Mutating a minibinder against a GntR family protein from Dorea

The target was a bacterial regulatory protein of the GntR family from Dorea, or possibly one domain of it.

Target sequence: MDYKEWAFHDVSPVYLQLYEKLTHSILNGQLCPCEDIPPIQQMAAMLKISSSTVVRAYQLVNQQKLIVRSNRQRYKVTPDVLFIQQKRNEVGKTLRFTYIHQMLELEYTKEEILAFINEY

Starting minibinder sequence: MSHHHHHHHHRSRRERRREIEELLRAFERLIQFIIATPPNKAIALEMIRDAVKSFLKQLRKLQ

The predicted pose of the binder on its target:
């Protein structure tokens, strides 16, 4: 992972942007199970953001159980591959529910929804 | 000494509209991300509050 390529905008809080980038990178497999996450000070320096922003984002990803302590100063991506897949499936089901129900409100039939998706 | 941003009077209205639309799309995407897989409900509400606060701050800059 080349973290220096990550860009941040001023539209939303940077800690949420970092939390989202880490979460997506774990769920899409760009960060692998057991992969070390940079120490807080190193990440802050690479991204040119405050260490408090990094602390907050790491705490949120850790509360999700997507990263775990490797030692007192480092995190790693969880070794629990099934948990990562479960989280990925949960996100997918939520997005599917929202999309399908909104299309049904527009009176699309199931067959029309499937045809529409196949045209993507 | 009041210096105002009047450099973009005839372009800023159309440009401002595009910026507001982009801001809204970014905000909607962030809210969907927060709702899709939050750590817990209390943390989700905290994140939504911060997202709303940031959105309103940015919106005020465009008005």
């Amino acid at each position: 992972m080349d973290y220096k390529e990550w860009a941040f905008h001023d539209v939303s809080p940077v800690y949420l942007q970092l939390y989202e980038k880490l979460t997506h990178s774990i769920l899409n497999g760009q960060l692998c199970p057991c992969e070390d996450i940079p120490p807080i000070q190193q990440m802050a320096a690479m991204l040119k953001i405050s260490s408090s922003t990094v602390v907050r984002a790491y705490q949120l990803v850790n509360q999700q159980k997507l990263i775990v302590r490797s030692n007192r100063q480092r995190y790693k991506v969880t070794p629990d591959v099934l948990f990562i897949q479960q989280k990925r499936n949960e996100v997918g089901k939520t997005l599917r529910f929202t999309y399908i129900h909104q299309m049904l409100e527009l009176e699309y039939t199931k067959e029309e929804i499937l045809a529409f998706i196949n045209e993507y | 000494m009041s210096h105002h941003h009047h450099h973009h009077h005839h372009r800023s209205r159309r440009e401002r509209r595009r910026e507001i639309e982009e801001l809204l799309r970014a905000f909607e995407r962030l809210i969907q991300f927060i709702i899709a897989t939050p750590p817990n409900k209390a943390i989700a509400l905290e994140m939504i509050r911060d997202a709303v606060k940031s959105f309103l701050k940015q919106l005020r800059k465009l008005q």

All structures and binding outcomes described here were computed, and none was measured.

The first variant changed Pro39 to Tyr, in the loop between the binder's two helices. Under this mutation, predicted affinity fell sharply. Proline had rested against the target's Gln63 and Gln64, whereas tyrosine kept only Gln64, and the binder's Thr37 lost touch with target Val91. The loop may have needed proline's rigidity or compact shape.

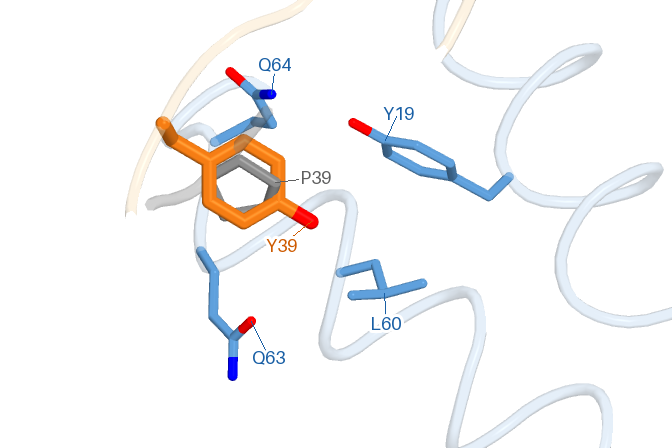
Pro39 to Tyr, with the old side chain in gray, the new one in orange, and target Tyr19, Leu60, Gln63 and Gln64 in blue. Dashes in these pictures mark polar contacts in a single prediction; some don't hold up in repeat predictions, and the text doesn't count them.

Binding-wise, the Leu23 to Gly variant, in the binder's first helix, was predicted to be improved. Leucine had leaned on the target's Val11. Glycine hardly reached that residue, but the binder's Phe55 now settled against it, so removing the leucine may have let the second helix fit better. This became the best design so far, and Gly23 was carried forward.

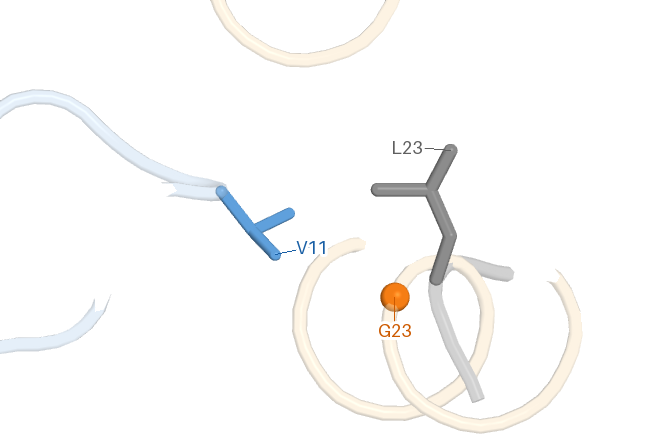
Leu23 to Gly, beside target Val11.

Met1 to Glu, at the binder's N-terminus, was a large loss for modelled binding. Neither residue made a lasting contact with the target, so the contacts did not explain the result. Met1 stayed.

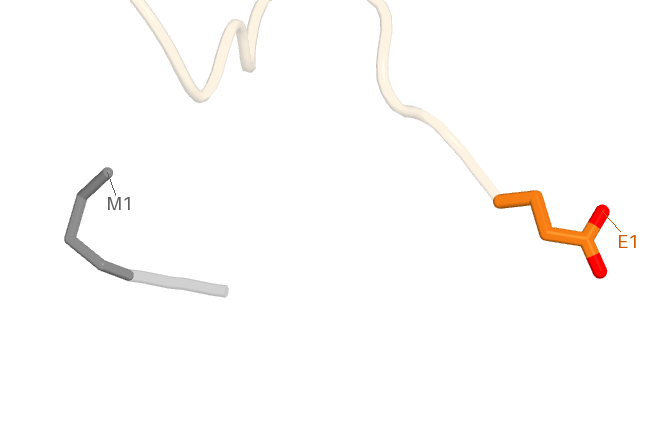
Met1 to Glu, with the old binder laid onto the new pose and no target residue near enough to draw.

Next came Leu30 to Met, in the first helix, and predicted binding improved. Leucine had touched only the target's Leu16, while methionine kept that contact and also reached Ser12, Gln17 and Glu20. Its longer, unbranched side chain probably followed the surface more closely while remaining nonpolar enough for Leu16. The variant with Gly23 and Met30 became the best design so far.

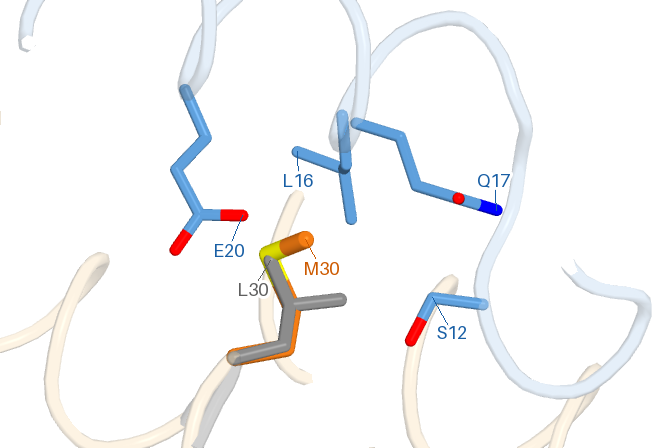
Leu30 to Met, among target Ser12, Leu16, Gln17 and Glu20.

Given His4 to Glu, binding was expected to be about the same as in the best design so far. Neither side chain engaged the target from this spot in the N-terminal tail. The binder's Gln58 picked up a contact with target Val11, to no evident benefit, and the mutation was not kept.

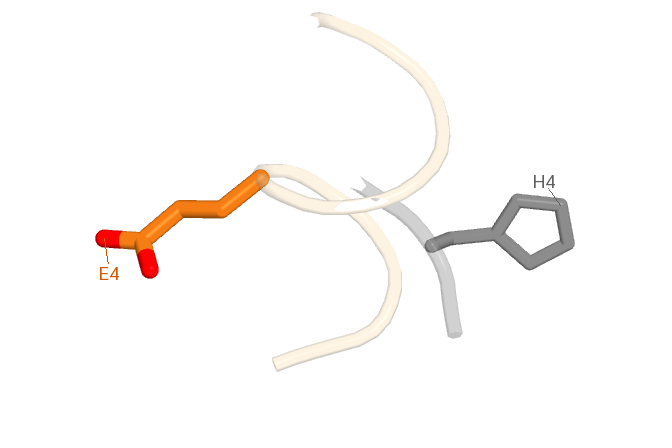
His4 to Glu, with the old binder overlaid on the new pose and no target residue within drawing range.

With Gln58 changed to Glu in the second helix, computed affinity went down. Glutamine had lain against the target's Asp10. Glutamate touched both Asp10 and Val11, but it brought a negative charge close to the aspartate's own. Repulsion likely outweighed the extra packing, which included a new contact between binder Pro39 and target Tyr19.

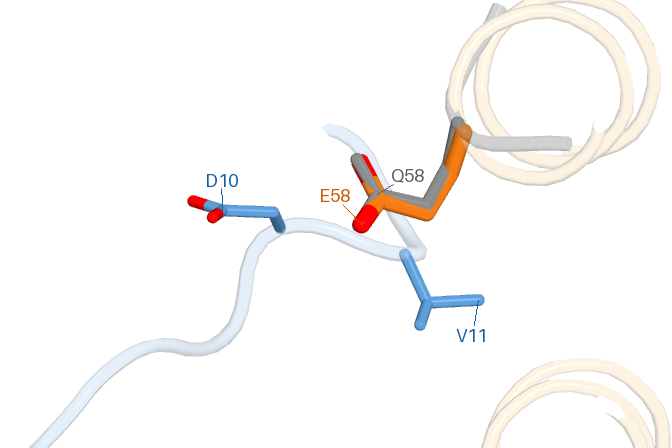
Gln58 to Glu, next to target Asp10 and Val11.

In terms of binding, the Gln32 to Phe variant was predicted to be essentially unchanged. Glutamine at this first-helix position had no regular partner on the target, and phenylalanine only grazed the target's Thr98. The ring apparently buried too little surface to matter, and Gln32 was retained.

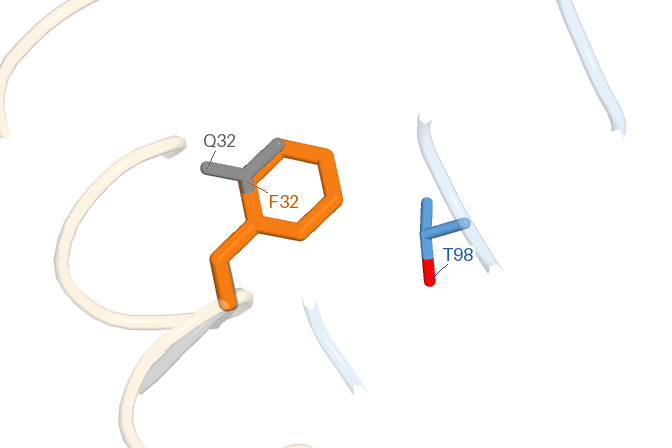
Gln32 to Phe, near target Thr98.

Glu22 to Arg, also in the first helix, was roughly neutral for modelled binding. Neither residue held a contact with the target, which probably explained why even a charge reversal was tolerated. It was not carried forward.

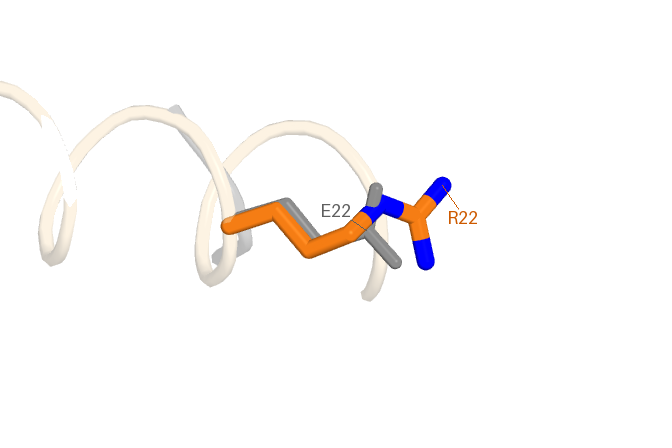
Glu22 to Arg, with no target residue close enough to show.

When Met30 was changed to Arg, predicted binding became far worse. Methionine had spread across the target's Ser12, Leu16, Gln17 and Glu20, but the arginine variant could not be placed reliably on the target, so its contacts were unknown. Since leucine and methionine had both been accommodated, a charged group near Leu16 was a plausible cause, even with the oppositely charged Glu20 nearby.

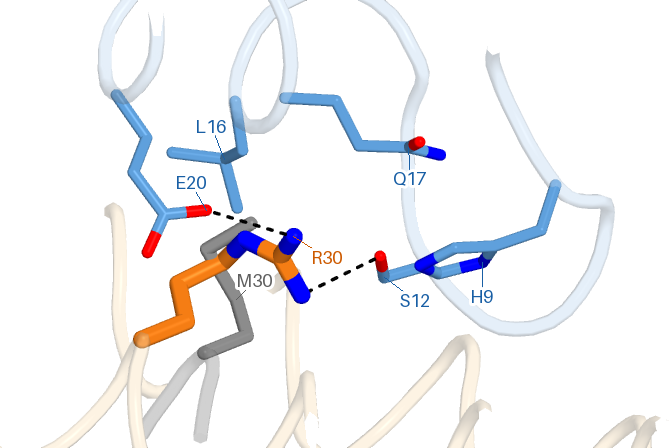
Met30 to Arg, with target His9, Ser12, Leu16, Gln17 and Glu20.

Given His3 to Gln, the model expected much the same binding. This tail position formed no persistent contact with the target before or after the mutation, and the best design so far kept its histidine.

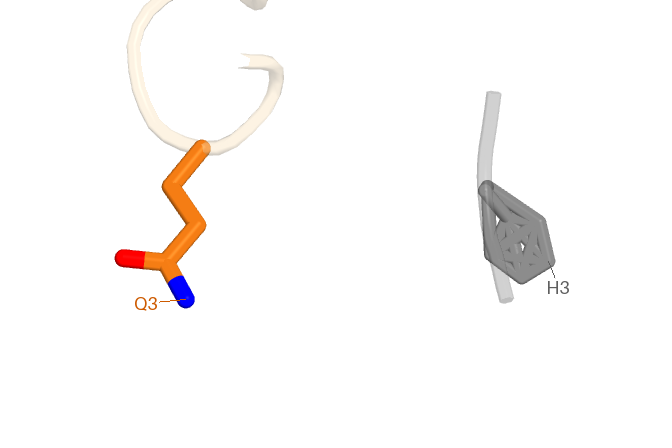
His3 to Gln, with the old binder superimposed on the new pose and no target residue near enough to appear.

Under Pro38 to Thr, in the loop between the helices, predicted affinity held about steady. Proline had only brushed the target's Gln64, whereas threonine formed a hydrogen bond to Tyr19. The binder's Thr37 traded its backbone hydrogen bonds with target Tyr19 and Gln64 for a side-chain bond to Tyr19 and a backbone bond to Lys87. Binder Ala36 also met target Thr94, while binder Pro39 left Gln64. These gains and losses seemed to cancel, and Pro38 stayed.

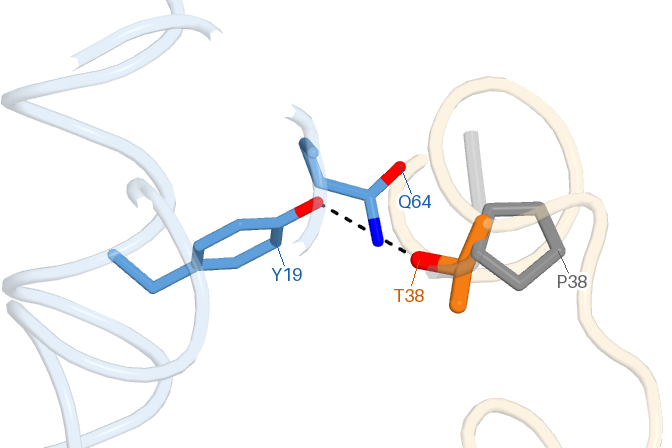
Pro38 to Thr, with target Tyr19 and Gln64.

Binding-wise, the Ala51 to Ile variant was modelled as severely impaired. From the second helix, alanine had lightly touched the target's Val11, Pro13 and Leu16. Isoleucine pressed against Leu16, and binder Gln58 gained Val11, but Met30, Thr37 and Pro39 lost contacts with the target's Ser12, Tyr19 and Gln64, respectively. The bulkier side chain may have acted as a wedge, disturbing the fit as far away as the loop.

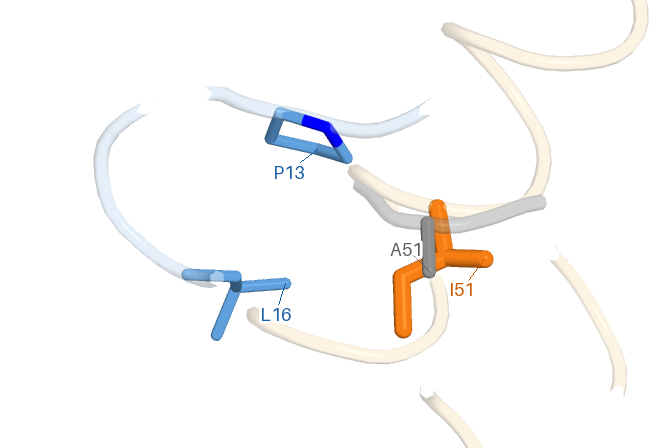
Ala51 to Ile, facing target Pro13 and Leu16.

Asp50 to Ile, in the second helix, was a heavy loss for predicted binding. Aspartate had nestled against the target's Tyr15, hydrogen bonded to it and formed a salt bridge with Arg56. Isoleucine, which has no polar side-chain group, lay against Pro13 instead. The salt bridge from binder Glu46 to target Arg56 also disappeared, as did the backbone hydrogen bond between binder Phe55 and target Val11. The aspartate appeared to anchor a polar network that a nonpolar contact could not replace.

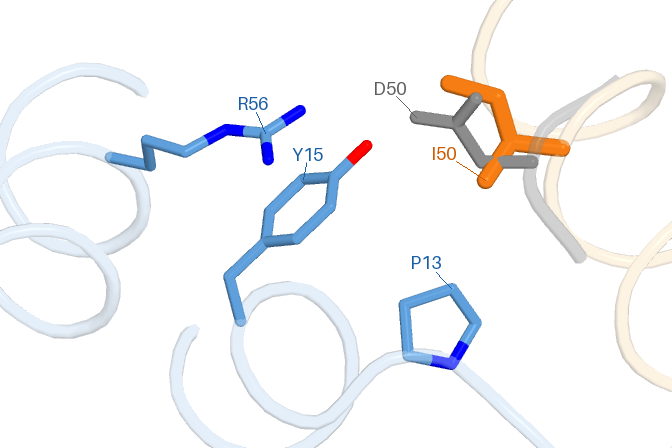
Asp50 to Ile, with target Pro13, Tyr15 and Arg56.

One helical turn along, Ser54 was changed to Asp, and computed binding worsened. Both residues sat against the target's Ser12 and Pro13, but only serine made a hydrogen bond to the backbone of Val11. A serine hydroxyl can donate a hydrogen bond and a charged aspartate side chain cannot, which likely accounted for the decline.

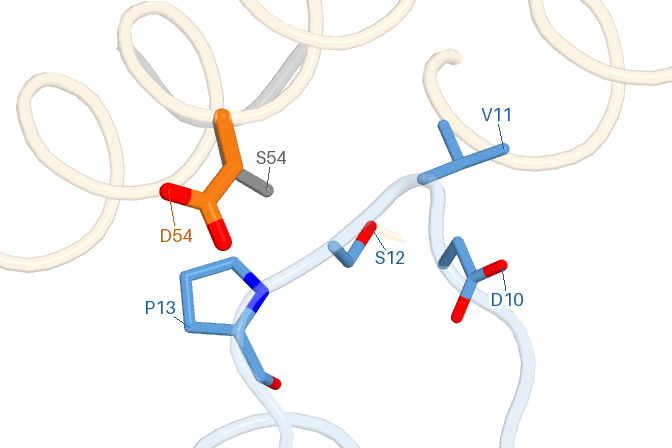
Ser54 to Asp, alongside target Asp10, Val11, Ser12 and Pro13.

Given Phe33 to Tyr, in the first helix, the model expected greatly diminished binding. Phenylalanine had fitted against the target's Tyr19, Glu20, Thr23 and His24. Tyrosine kept the first two contacts and replaced the others with hydrogen bonds to Thr23 and the backbone of His24. Those bonds may not have repaid the cost of taking a hydroxyl out of water and fitting it into a snug site.

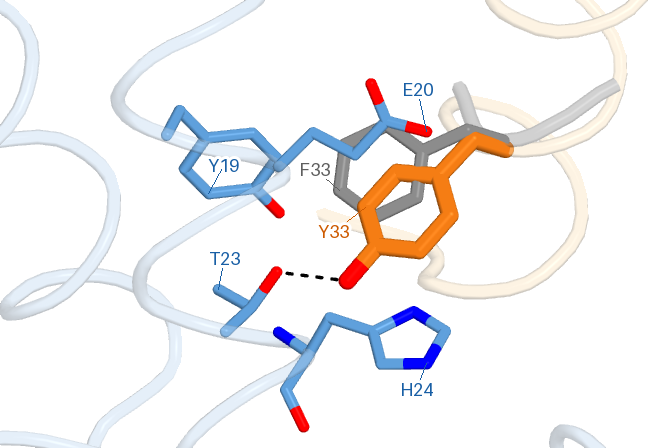
Phe33 to Tyr, among target Tyr19, Glu20, Thr23 and His24.

Under Met47 to Glu, in the second helix, predicted affinity dropped steeply. Methionine had covered a hydrophobic patch formed by the target's Leu16, Tyr19 and Leu60. No trustworthy bound arrangement emerged for the variant, so its contacts could not be compared, but burying a charge on that patch was probably too costly.

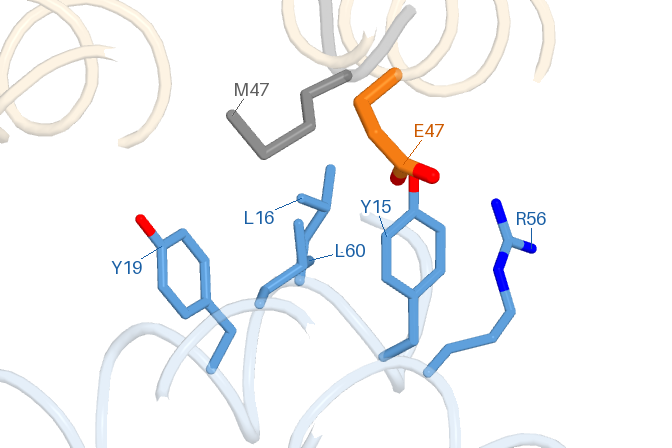
Met47 to Glu, with the variant laid onto the earlier design's pose beside target Tyr15, Leu16, Tyr19, Arg56 and Leu60.

As for binding, the Ala51 to Ser variant was predicted to be much weaker. Serine skimmed the target's Val11, Pro13 and Leu16 just as alanine had, so the contacts alone gave no explanation. Taken with the isoleucine result, this suggested that the position needed a side chain both small and nonpolar.

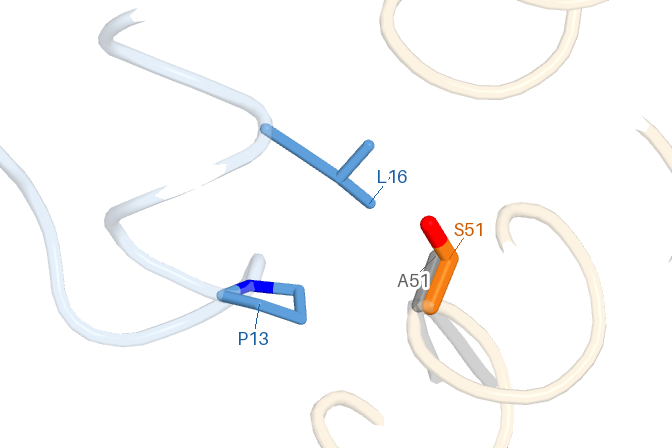
Ala51 to Ser, facing target Pro13 and Leu16.

Ile43 to Val, in the second helix, was about neutral for computed binding. Both side chains made only glancing contact with the target's Leu60 and Gln63, so trimming one carbon presumably gave up little. Binder Pro39 gained a contact with Gln63 without a clear payoff, and Ile43 was kept.

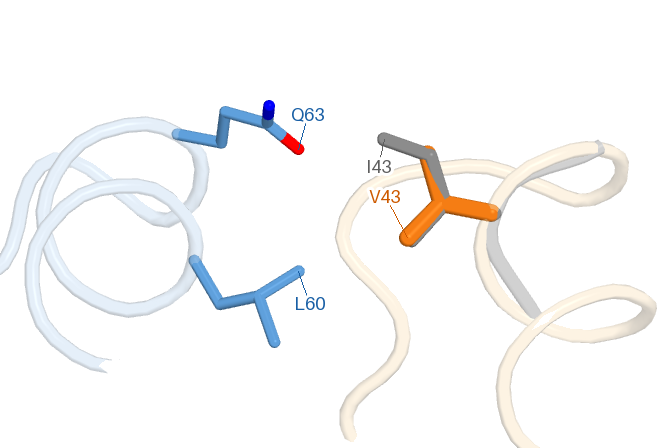
Ile43 to Val, near target Leu60 and Gln63.

When Glu46 was changed to Asp, in the same helix, predicted binding held roughly level. The shorter side chain lost the salt bridge to the target's Arg56 and scarcely met Tyr15, while binder Thr37 lost its backbone hydrogen bond to target Tyr19. The bridge may have been dispensable because binder Asp50 also paired with Arg56. The mutation was not adopted.

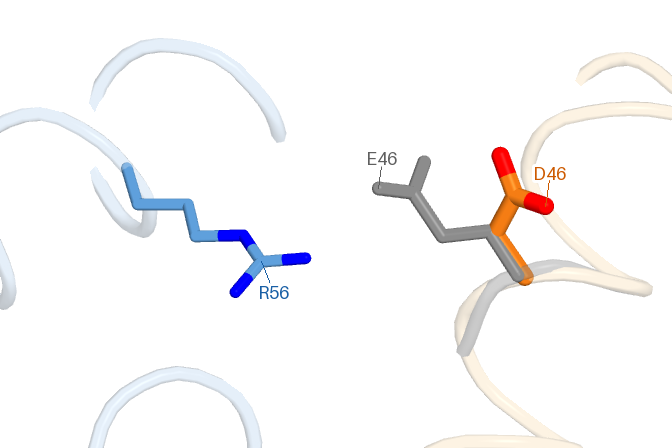
Glu46 to Asp, with target Arg56.

The best design overall combined Leu23 to Gly with Leu30 to Met. It was predicted to bind far better than the starting design, and its interface was modelled with confidence.

Final sequence: MSHHHHHHHHRSRRERRREIEEGLRAFERMIQFIIATPPNKAIALEMIRDAVKSFLKQLRKLQ

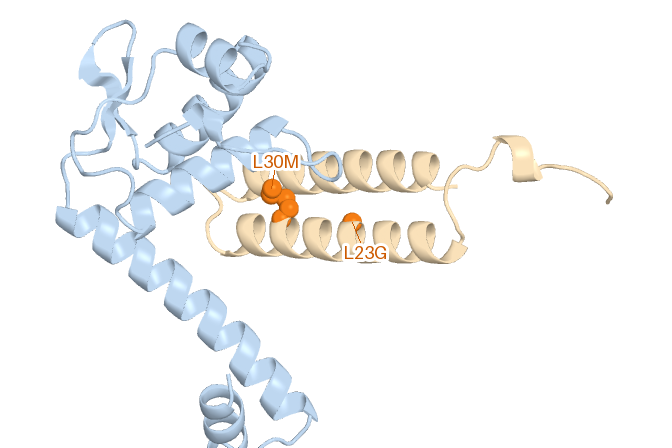
The whole final complex, with the target in pale blue, the binder in pale orange, and the changes Leu23 to Gly and Leu30 to Met as orange spheres.

For this target, the predictions favored a nonpolar core built on the binder's Met30, Phe33 and Met47, covering the target surface around Leu16, Tyr19, Thr23 and Leu60. Position 30 did best with a long, flexible, uncharged side chain, position 33 with an aromatic ring lacking a hydroxyl, and position 47 with methionine rather than an acid. Small residues were preferred nearby: alanine at 51, and glycine at 23, with the binder's Ala26 and Phe55 meeting target Val11 in the final design.

Around that core, the predictions favored specific polar partners: binder Asp50 for the target's Tyr15 and Arg56, Ser54 for the backbone of Val11, and neutral Gln58 beside Asp10. In the binder's loop, Thr37 and Pro39 met target Gln64, and proline was much preferred to tyrosine at 39. The mutations tried at binder positions 3, 4, 22, 32, 38, 43 and 46 made little difference, while glutamate at position 1 carried a large, unexplained penalty.

At the interface, the predictions argued against arginine at 30, glutamate at 47, a negative charge at 54 or 58, an added hydroxyl at 33 or 51, extra bulk at 51, and a nonpolar replacement for Asp50.